Student: The target is a DUF4936 domain-containing protein from unclassified Betaproteobacteria.

Target sequence: MNYYVYYKLDPQAVLVARSRINELFEKIQQQFGVQGRWMRRRDDPTTYMEVYEGVKDETAFEAVMATEGPAVAPNRRLERFVSA

Starting minibinder: SKEIEEEQAKNNLDLLEEIYHDFKAMAESGKYSKEQLIGIYEQLAQFVKEIKAKFKKVLEENPELLKQYRKVKRLFRKAKKLAENQ

Folding the sequences together gives this model.
Amino acid sequence: MNYYVYYKLDPQAVLVARSRINELFEKIQQQFGVQGRWMRRRDDPTTYMEVYEGVKDETAFEAVMATEGPAVAPNRRLERFVSA
Amino acid sequence: SKEIEEEQAKNNLDLLEEIYHDFKAMAESGKYSKEQLIGIYEQLAQFVKEIKAKFKKVLEENPELLKQYRKVKRLFRKAKKLAENQ
């Protein structure tokens, strides 16, 4: 499964998110073997996206994201995509 | 491995230096209240403490990383003063 998680961050919240995102990526890499990527929307620089591709254990991944994700950003939208 | 831990410590310390420069620019912009800046500073200061705790052994054994950590501490003491002086 491919996961795309997005949210808005005010400029003041970005510094805290930057300090926490690598911890989340390390946990995901350790548990699921997937390297996360952190991106900013080009045309709306208040919008950020985390990308996790090739996740096999969907139930465990979604549980970890619900528990650990809020440390990066509280109002998260999670989208699930498969190959077309 | 020791090389992986050293790389992770270096990456986190580099990140903290970048975060300091962004915080300084934010504080100097005049766009944020003292209360906002202090709140942000306190969360970042907690992150600095966590990095020290996580990489304590690496920092004790690697003089270059310990030197960089000491620089980060000095920068974040400046960040505290920037927030307090708003």

Tutor: All the structures and binding effects here are computed estimates, which experiments would have to confirm.

Student: The first step is I40V, in the binder's second helix. What happens?

Tutor: Predicted affinity increases, so this becomes the current lead. Ile40 rests against target Gln12, and valine keeps that contact with one carbon fewer. The smaller branched side chain may fit more comfortably, though the contacts alone don't explain the gain.

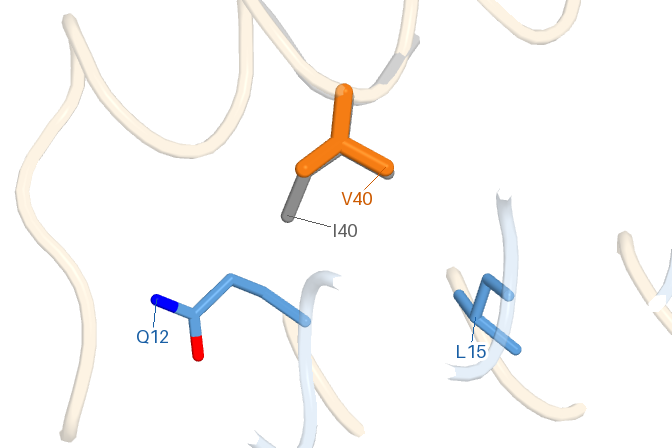
I40V beside target Gln12 and Leu15, with the old side chain gray, the new one orange and target residues blue. The close-ups each come from a single predicted structure, whose polar contacts are dashed; a bond that most other predictions lack is treated as absent in the text.

Student: What about V40A with F47Y?

Tutor: The pair is predicted to destabilize the complex severely, leaving no reliable binding arrangement. In the current lead, Val40 touches target Gln12 and Phe47 lies against target Ser19. Alanine could be too small, or tyrosine's hydroxyl awkward to accommodate. We keep neither.

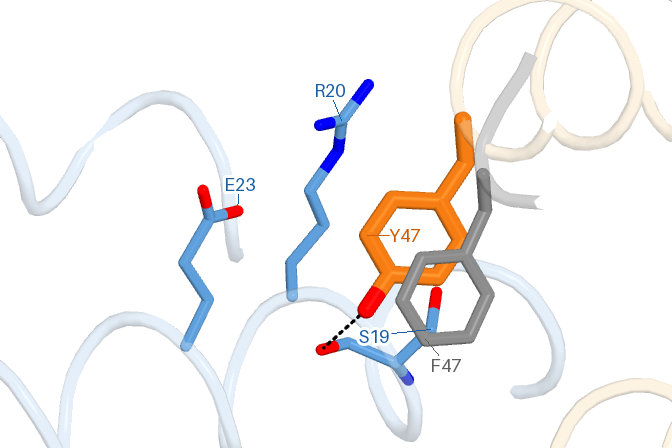
F47Y with target Ser19, Arg20 and Glu23.

Student: And L15K with D22E, both in the first helix?

Tutor: That design is expected to be a weaker binder, so the lead stands. Glu22 preserves Asp22's contact with target Leu15 and its salt bridge to target Arg18. However, binder Leu15 nestled against that arginine, while lysine only grazes it and target Asn22. Binder Glu18 also loses its bridge to Arg18, though Phe47 gains contact with target Arg20. Trading a nonpolar side chain for a positive one beside arginine may be the cost.

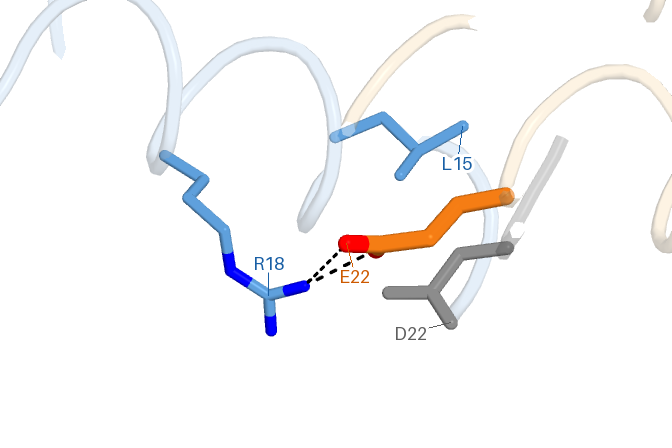
D22E with target Leu15 and Arg18.

Student: Suppose we combine I19Q, H21L and L59A.

Tutor: Predicted affinity decreases sharply, the binder's placement becomes uncertain, and we discard all three. Only Ile19 had steady target contacts, with Arg18 and Ser19, so making it polar is a plausible cause. Changing His21 or Leu59 could also disturb the binder's own fold.

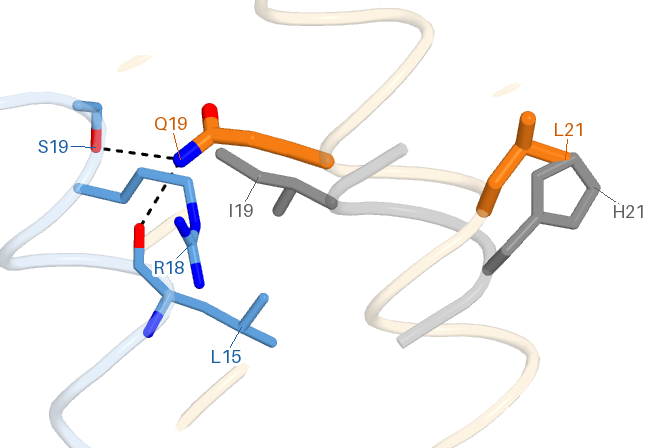
I19Q and H21L with target Leu15, Arg18 and Ser19.

Student: How do Y32D and F47N fare?

Tutor: They are predicted to diminish binding and aren't kept. In the binder's loop, Asp32 retains tyrosine's contact with target Gln12 and adds a hydrogen bond. Asn47 forms hydrogen bonds to target Ser19, including its backbone. Meanwhile, binder Leu44 loses target Leu15, and binder Glu50 loses its salt bridge to target Arg20. Polar groups must shed water to pair up, so the new bonds may not repay the lost packing and bridge.

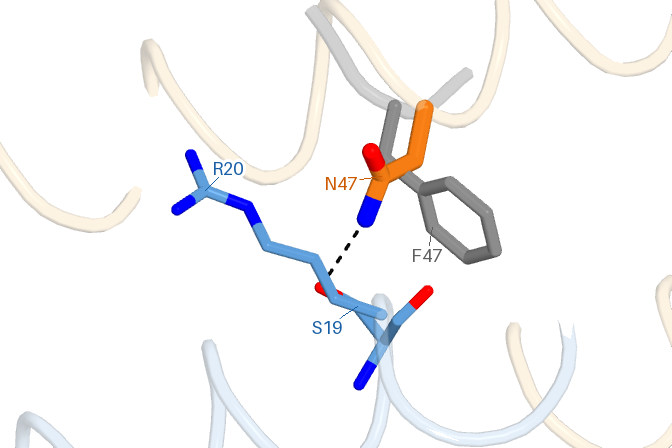
F47N with target Ser19 and Arg20.

Student: What do L15D, F23V and L44Y do together?

Tutor: The binder is predicted to bind far more weakly, without a dependable pose, so we drop them. Its Phe23 and Leu44 both pressed on target Leu15, and its own Leu15 on target Arg18. Shrinking one nonpolar side chain, enlarging another and charging a third probably disrupts this patch.

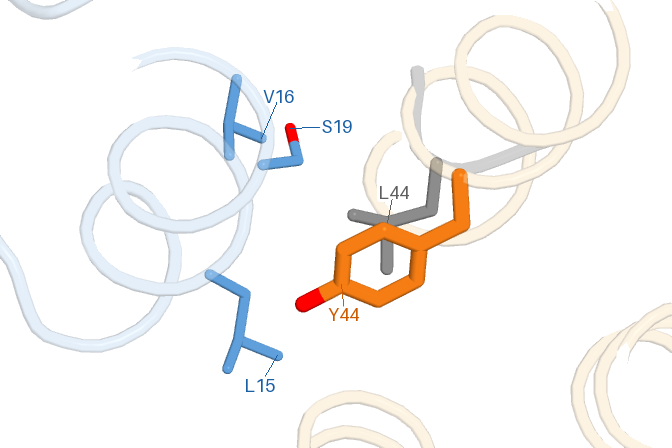
L44Y overlaid on the earlier design's pose, with target Leu15, Val16 and Ser19.

Student: Next is D22S with K54L.

Tutor: These are predicted to diminish binding greatly, and no trustworthy docking emerges. Binder Asp22 formed a salt bridge with target Arg18, and binder Lys54 with target Glu26. Neutral replacements can make neither, which may explain the loss. The lead stays.

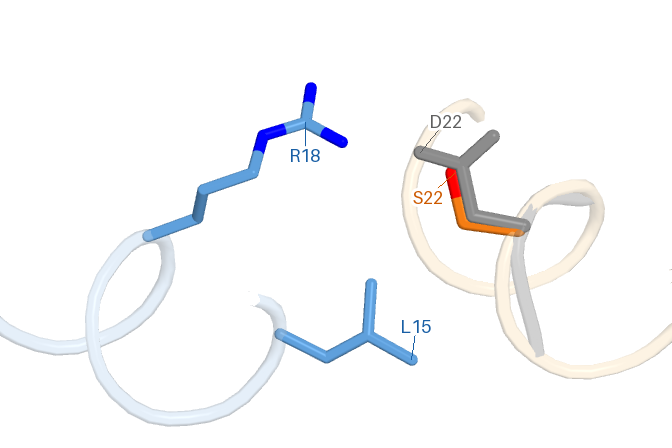
D22S overlaid on the earlier design's pose, with target Leu15 and Arg18.

Student: What about D22M with Y32L?

Tutor: Predicted affinity decreases, so we pass on both. Met22 still touches target Leu15 but cannot pair with Arg18's charge. Leu32 only brushes target Gln12, where tyrosine made firmer contact. Binder Val40 gains target Leu15, apparently without compensating. I suspect the missing salt bridge, but the swaps aren't separated.

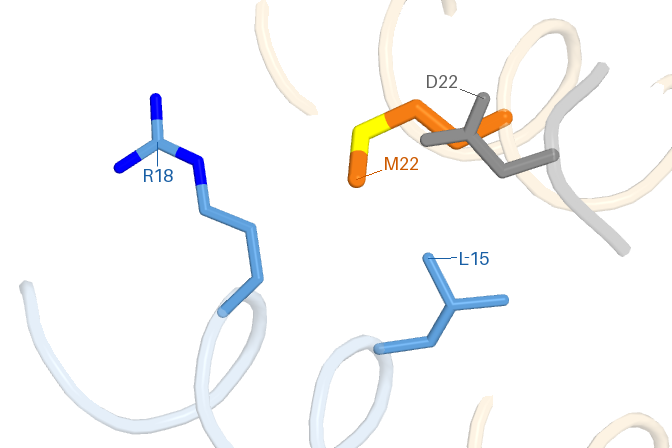
D22M with target Leu15 and Arg18.

Student: And E18K alone?

Tutor: Predicted affinity is essentially unchanged, and we retain Glu18. Its salt bridge to target Arg18 disappears, and lysine finds no steady partner. Binder Met26 also loses target Leu15, but binder Gln8 settles against target Glu26, and binder Asn12 hydrogen-bonds to target Asn22 and Glu26. The bridge seems dispensable, perhaps because these gains offset it.

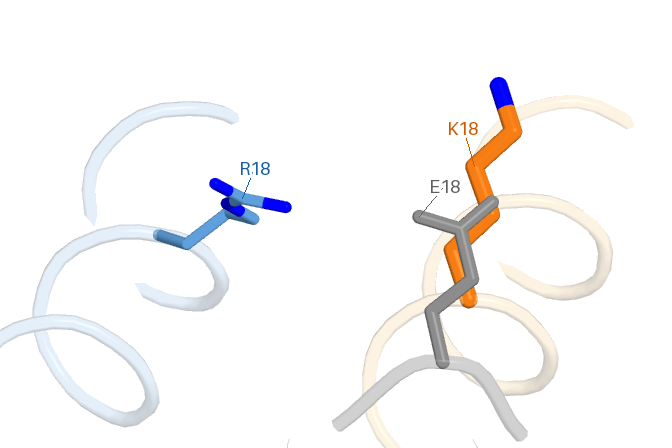
E18K with target Arg18.

Student: What comes of Q8E with Q46Y?

Tutor: This is expected to be a much weaker binder, with no convincing pose, and we set it aside. Gln8 only skimmed target Glu26, and Gln46 target Arg20. Glu8 might be repelled by the target's glutamate, or Tyr46 might crowd the edge, but such faint contacts settle little.

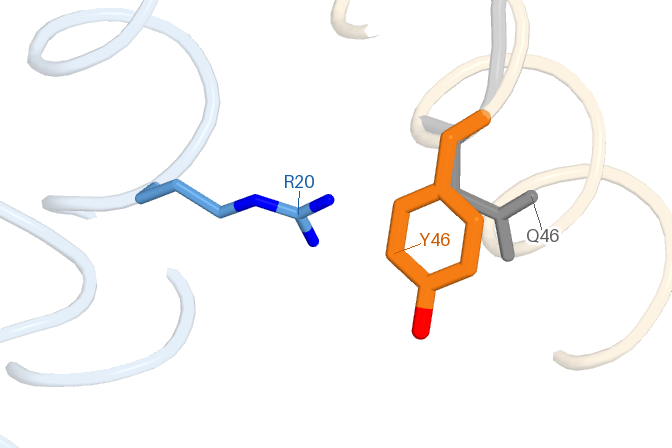
Q46Y overlaid on the earlier design's pose, with target Arg20.

Student: Take L15V with Y32T.

Tutor: The pair is predicted to stabilize the complex and becomes the current lead. Val15 keeps leucine's contact with target Arg18, while Thr32 gives up target Gln12, so that loop contact appears optional. Binder Gln8, Val40 and Phe47 gain packing on target Glu26, Leu15 and Arg20 respectively, as binder Asp22 and Leu44 ease off target Leu15. The smaller side chains may let the helices settle differently.

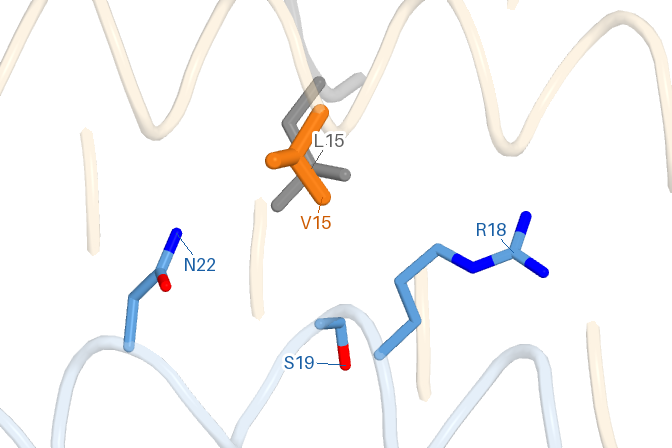
L15V with target Arg18, Ser19 and Asn22.

Student: How about A9L in the first helix and Y69F in the third?

Tutor: The design is predicted to bind more tightly, and both carry forward. Neither position has steady target contact before or after, so the interface offers no explanation. An effect on the binder's own packing is possible.

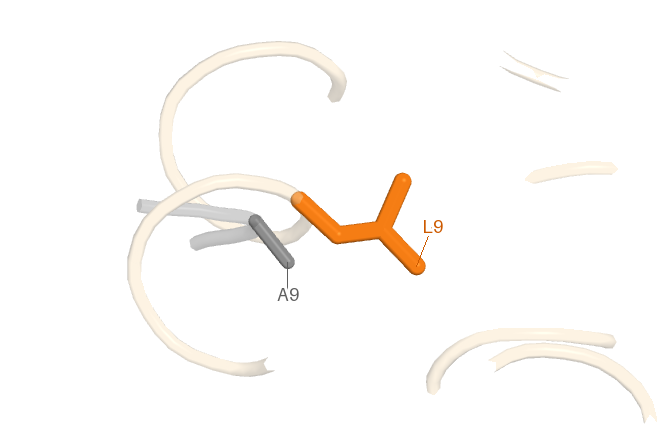
A9L, with no target residue close enough to be drawn.

Student: Now L44F with E50I?

Tutor: Predicted affinity decreases steeply, with no well-defined pose, so the lead holds. Leu44 lightly touched target Leu15, Val16 and Ser19, where a ring may not fit. Glu50 sat near the like-charged target Glu23, but also bridged to Arg20. Isoleucine would remove that attraction along with the repulsion.

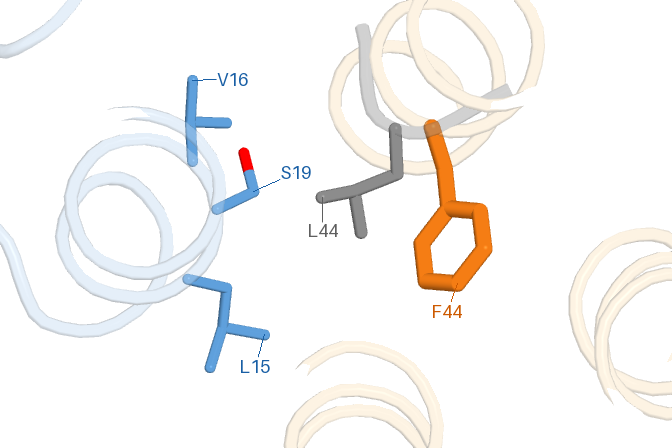
L44F overlaid on the earlier design's pose, with target Leu15, Val16 and Ser19.

Student: And F47L with E50Q?

Tutor: They are predicted to destabilize the complex badly, leaving its geometry in doubt, and we reject them. Leucine lacks the broad face Phe47 laid on target Ser19 and Arg20. Glutamine has roughly Glu50's shape without the charge that paired with Arg20. Either loss could matter.

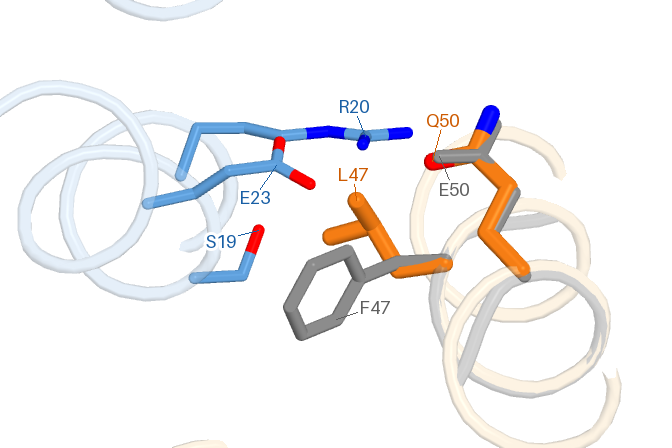
F47L and E50Q overlaid on the earlier design's pose, with target Ser19, Arg20 and Glu23.

Student: What happens with M26K and V40I?

Tutor: We get a design expected to be a far weaker binder, with no credible placement, so neither stays. Met26 covered target Pro11, Gln12 and Leu15, a largely nonpolar spot probably ill suited to lysine's charge. Replacing Val40, which touches target Gln12 and Leu15, also reverses the first step's gain.

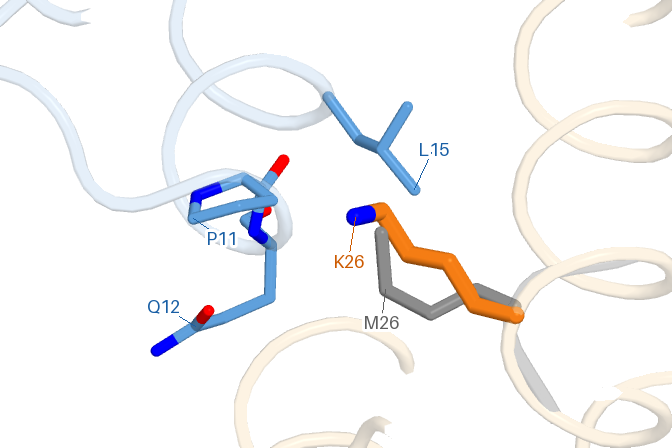
M26K overlaid on the earlier design's pose, with target Pro11, Gln12 and Leu15.

Student: What about Q8R with Q43A?

Tutor: Predicted binding stays about level, and the lead is unchanged. Arg8 lies against target Glu26 as glutamine did, without forming a salt bridge. Ala43 still touches target Val16. Both positions seem tolerant, unless opposing effects cancel.

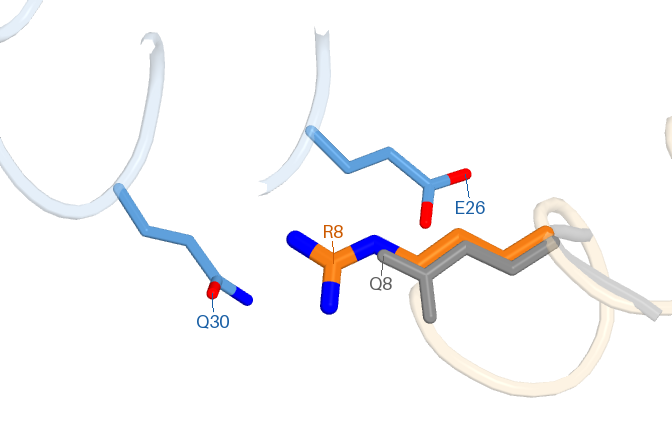
Q8R with target Glu26 and Gln30.

Student: Suppose we make M26T and F47M.

Tutor: That is predicted to diminish binding drastically, and the pose becomes unreliable, so we keep the lead. Threonine has less reach than Met26 across target Pro11, Gln12 and Leu15. Flexible methionine may be a poor substitute for Phe47's flat ring over target Ser19 and Arg20.

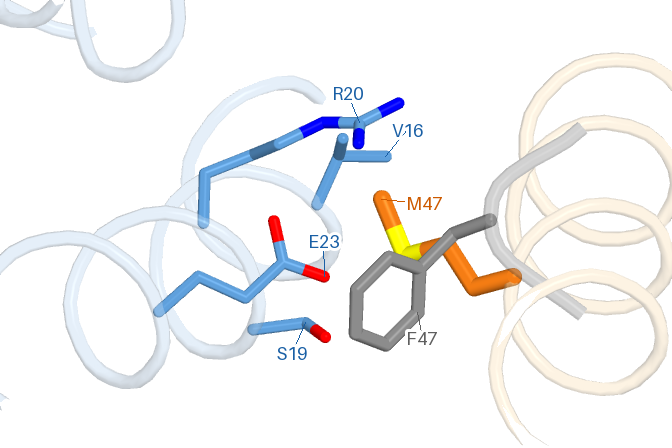
F47M with target Val16, Ser19, Arg20 and Glu23.

Student: How do Q8M, H21Y and F55Y turn out?

Tutor: Together they are predicted to boost binding, giving a new current lead. Met8 touches target Glu23 as well as Glu26. Phe55 had no steady target contact, but Tyr55 packs against Glu23 and hydrogen-bonds to it. Binder Asn12 adds another hydrogen bond to Glu23, binder Lys54 bridges to it, and binder Glu50 no longer sits close to its like charge. Tyr21, like histidine, has no steady target contact. Better partners for Glu23 probably explain the gain, though no single swap can take credit.

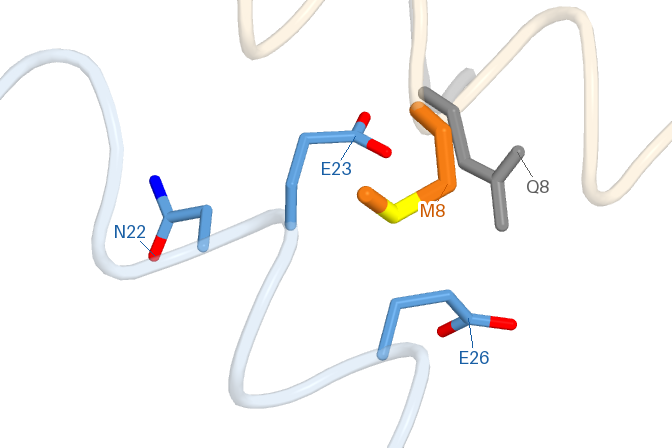
Q8M with target Asn22, Glu23 and Glu26.

Student: And V40I with I51M?

Tutor: The design is predicted to bind much more weakly, and we keep neither. Ile40 holds target Gln12 but loses valine's contact with target Leu15. Met51 loses isoleucine's faint touch on target Glu23. Binder Met26 also slips off target Pro11, and Tyr55 stops packing on Glu23. This fits the earlier preference for Val40, although Met51 may contribute.

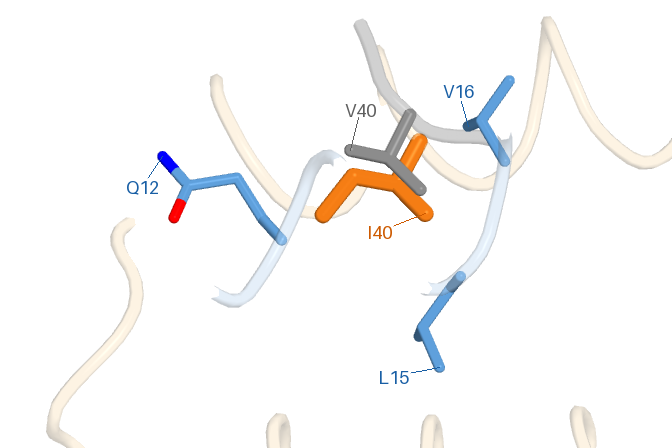
V40I with target Gln12, Leu15 and Val16.

Student: Which design is best overall, and what does this target want?

Tutor: The best carries Q8M, A9L, L15V, H21Y, Y32T, I40V, F55Y and Y69F. It is predicted to bind far more tightly than the start, with a confidently modelled interface.

Final sequence: SKEIEEEMLKNNLDVLEEIYYDFKAMAESGKTSKEQLIGVYEQLAQFVKEIKAKYKKVLEENPELLKQFRKVKRLFRKAKKLAENQ

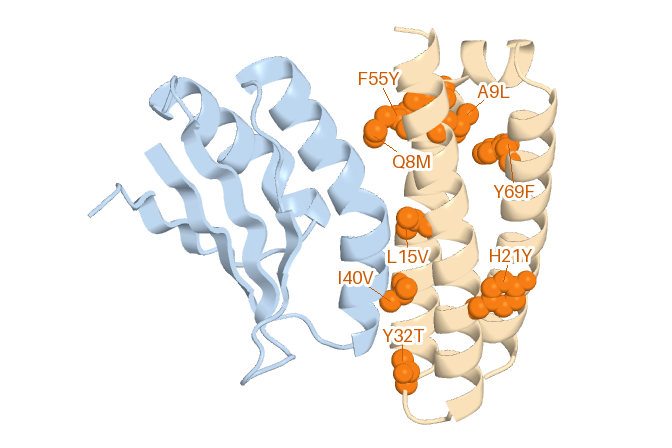
The final complex, with the target pale blue, the binder pale orange and side chains that differ from the start as orange spheres.

Tutor: The predictions favor nonpolar side chains along the target's helical stretch from Pro11 to Arg20. On the binder, that means Ile19, Phe23, Met26 and a compact Val40 around target Leu15, with Phe47 over target Ser19, Arg20 and Glu23.

They also favor complementary charges: binder Asp22 for target Arg18, and binder Glu50 for target Arg20. Target Glu23 is well served by binder Lys54, the hydrogen-bond donors Asn12 and Tyr55, and packing from Met8. Binder Glu18's bridge and the loop contact at position 32 look optional.

They argue against charges at binder positions 15 and 26, rings at 44, isoleucine at 40, replacing Phe47, and neutralizing Asp22 or Glu50. Apart from the preference at 40, these warnings come from combined swaps, so each is an inference.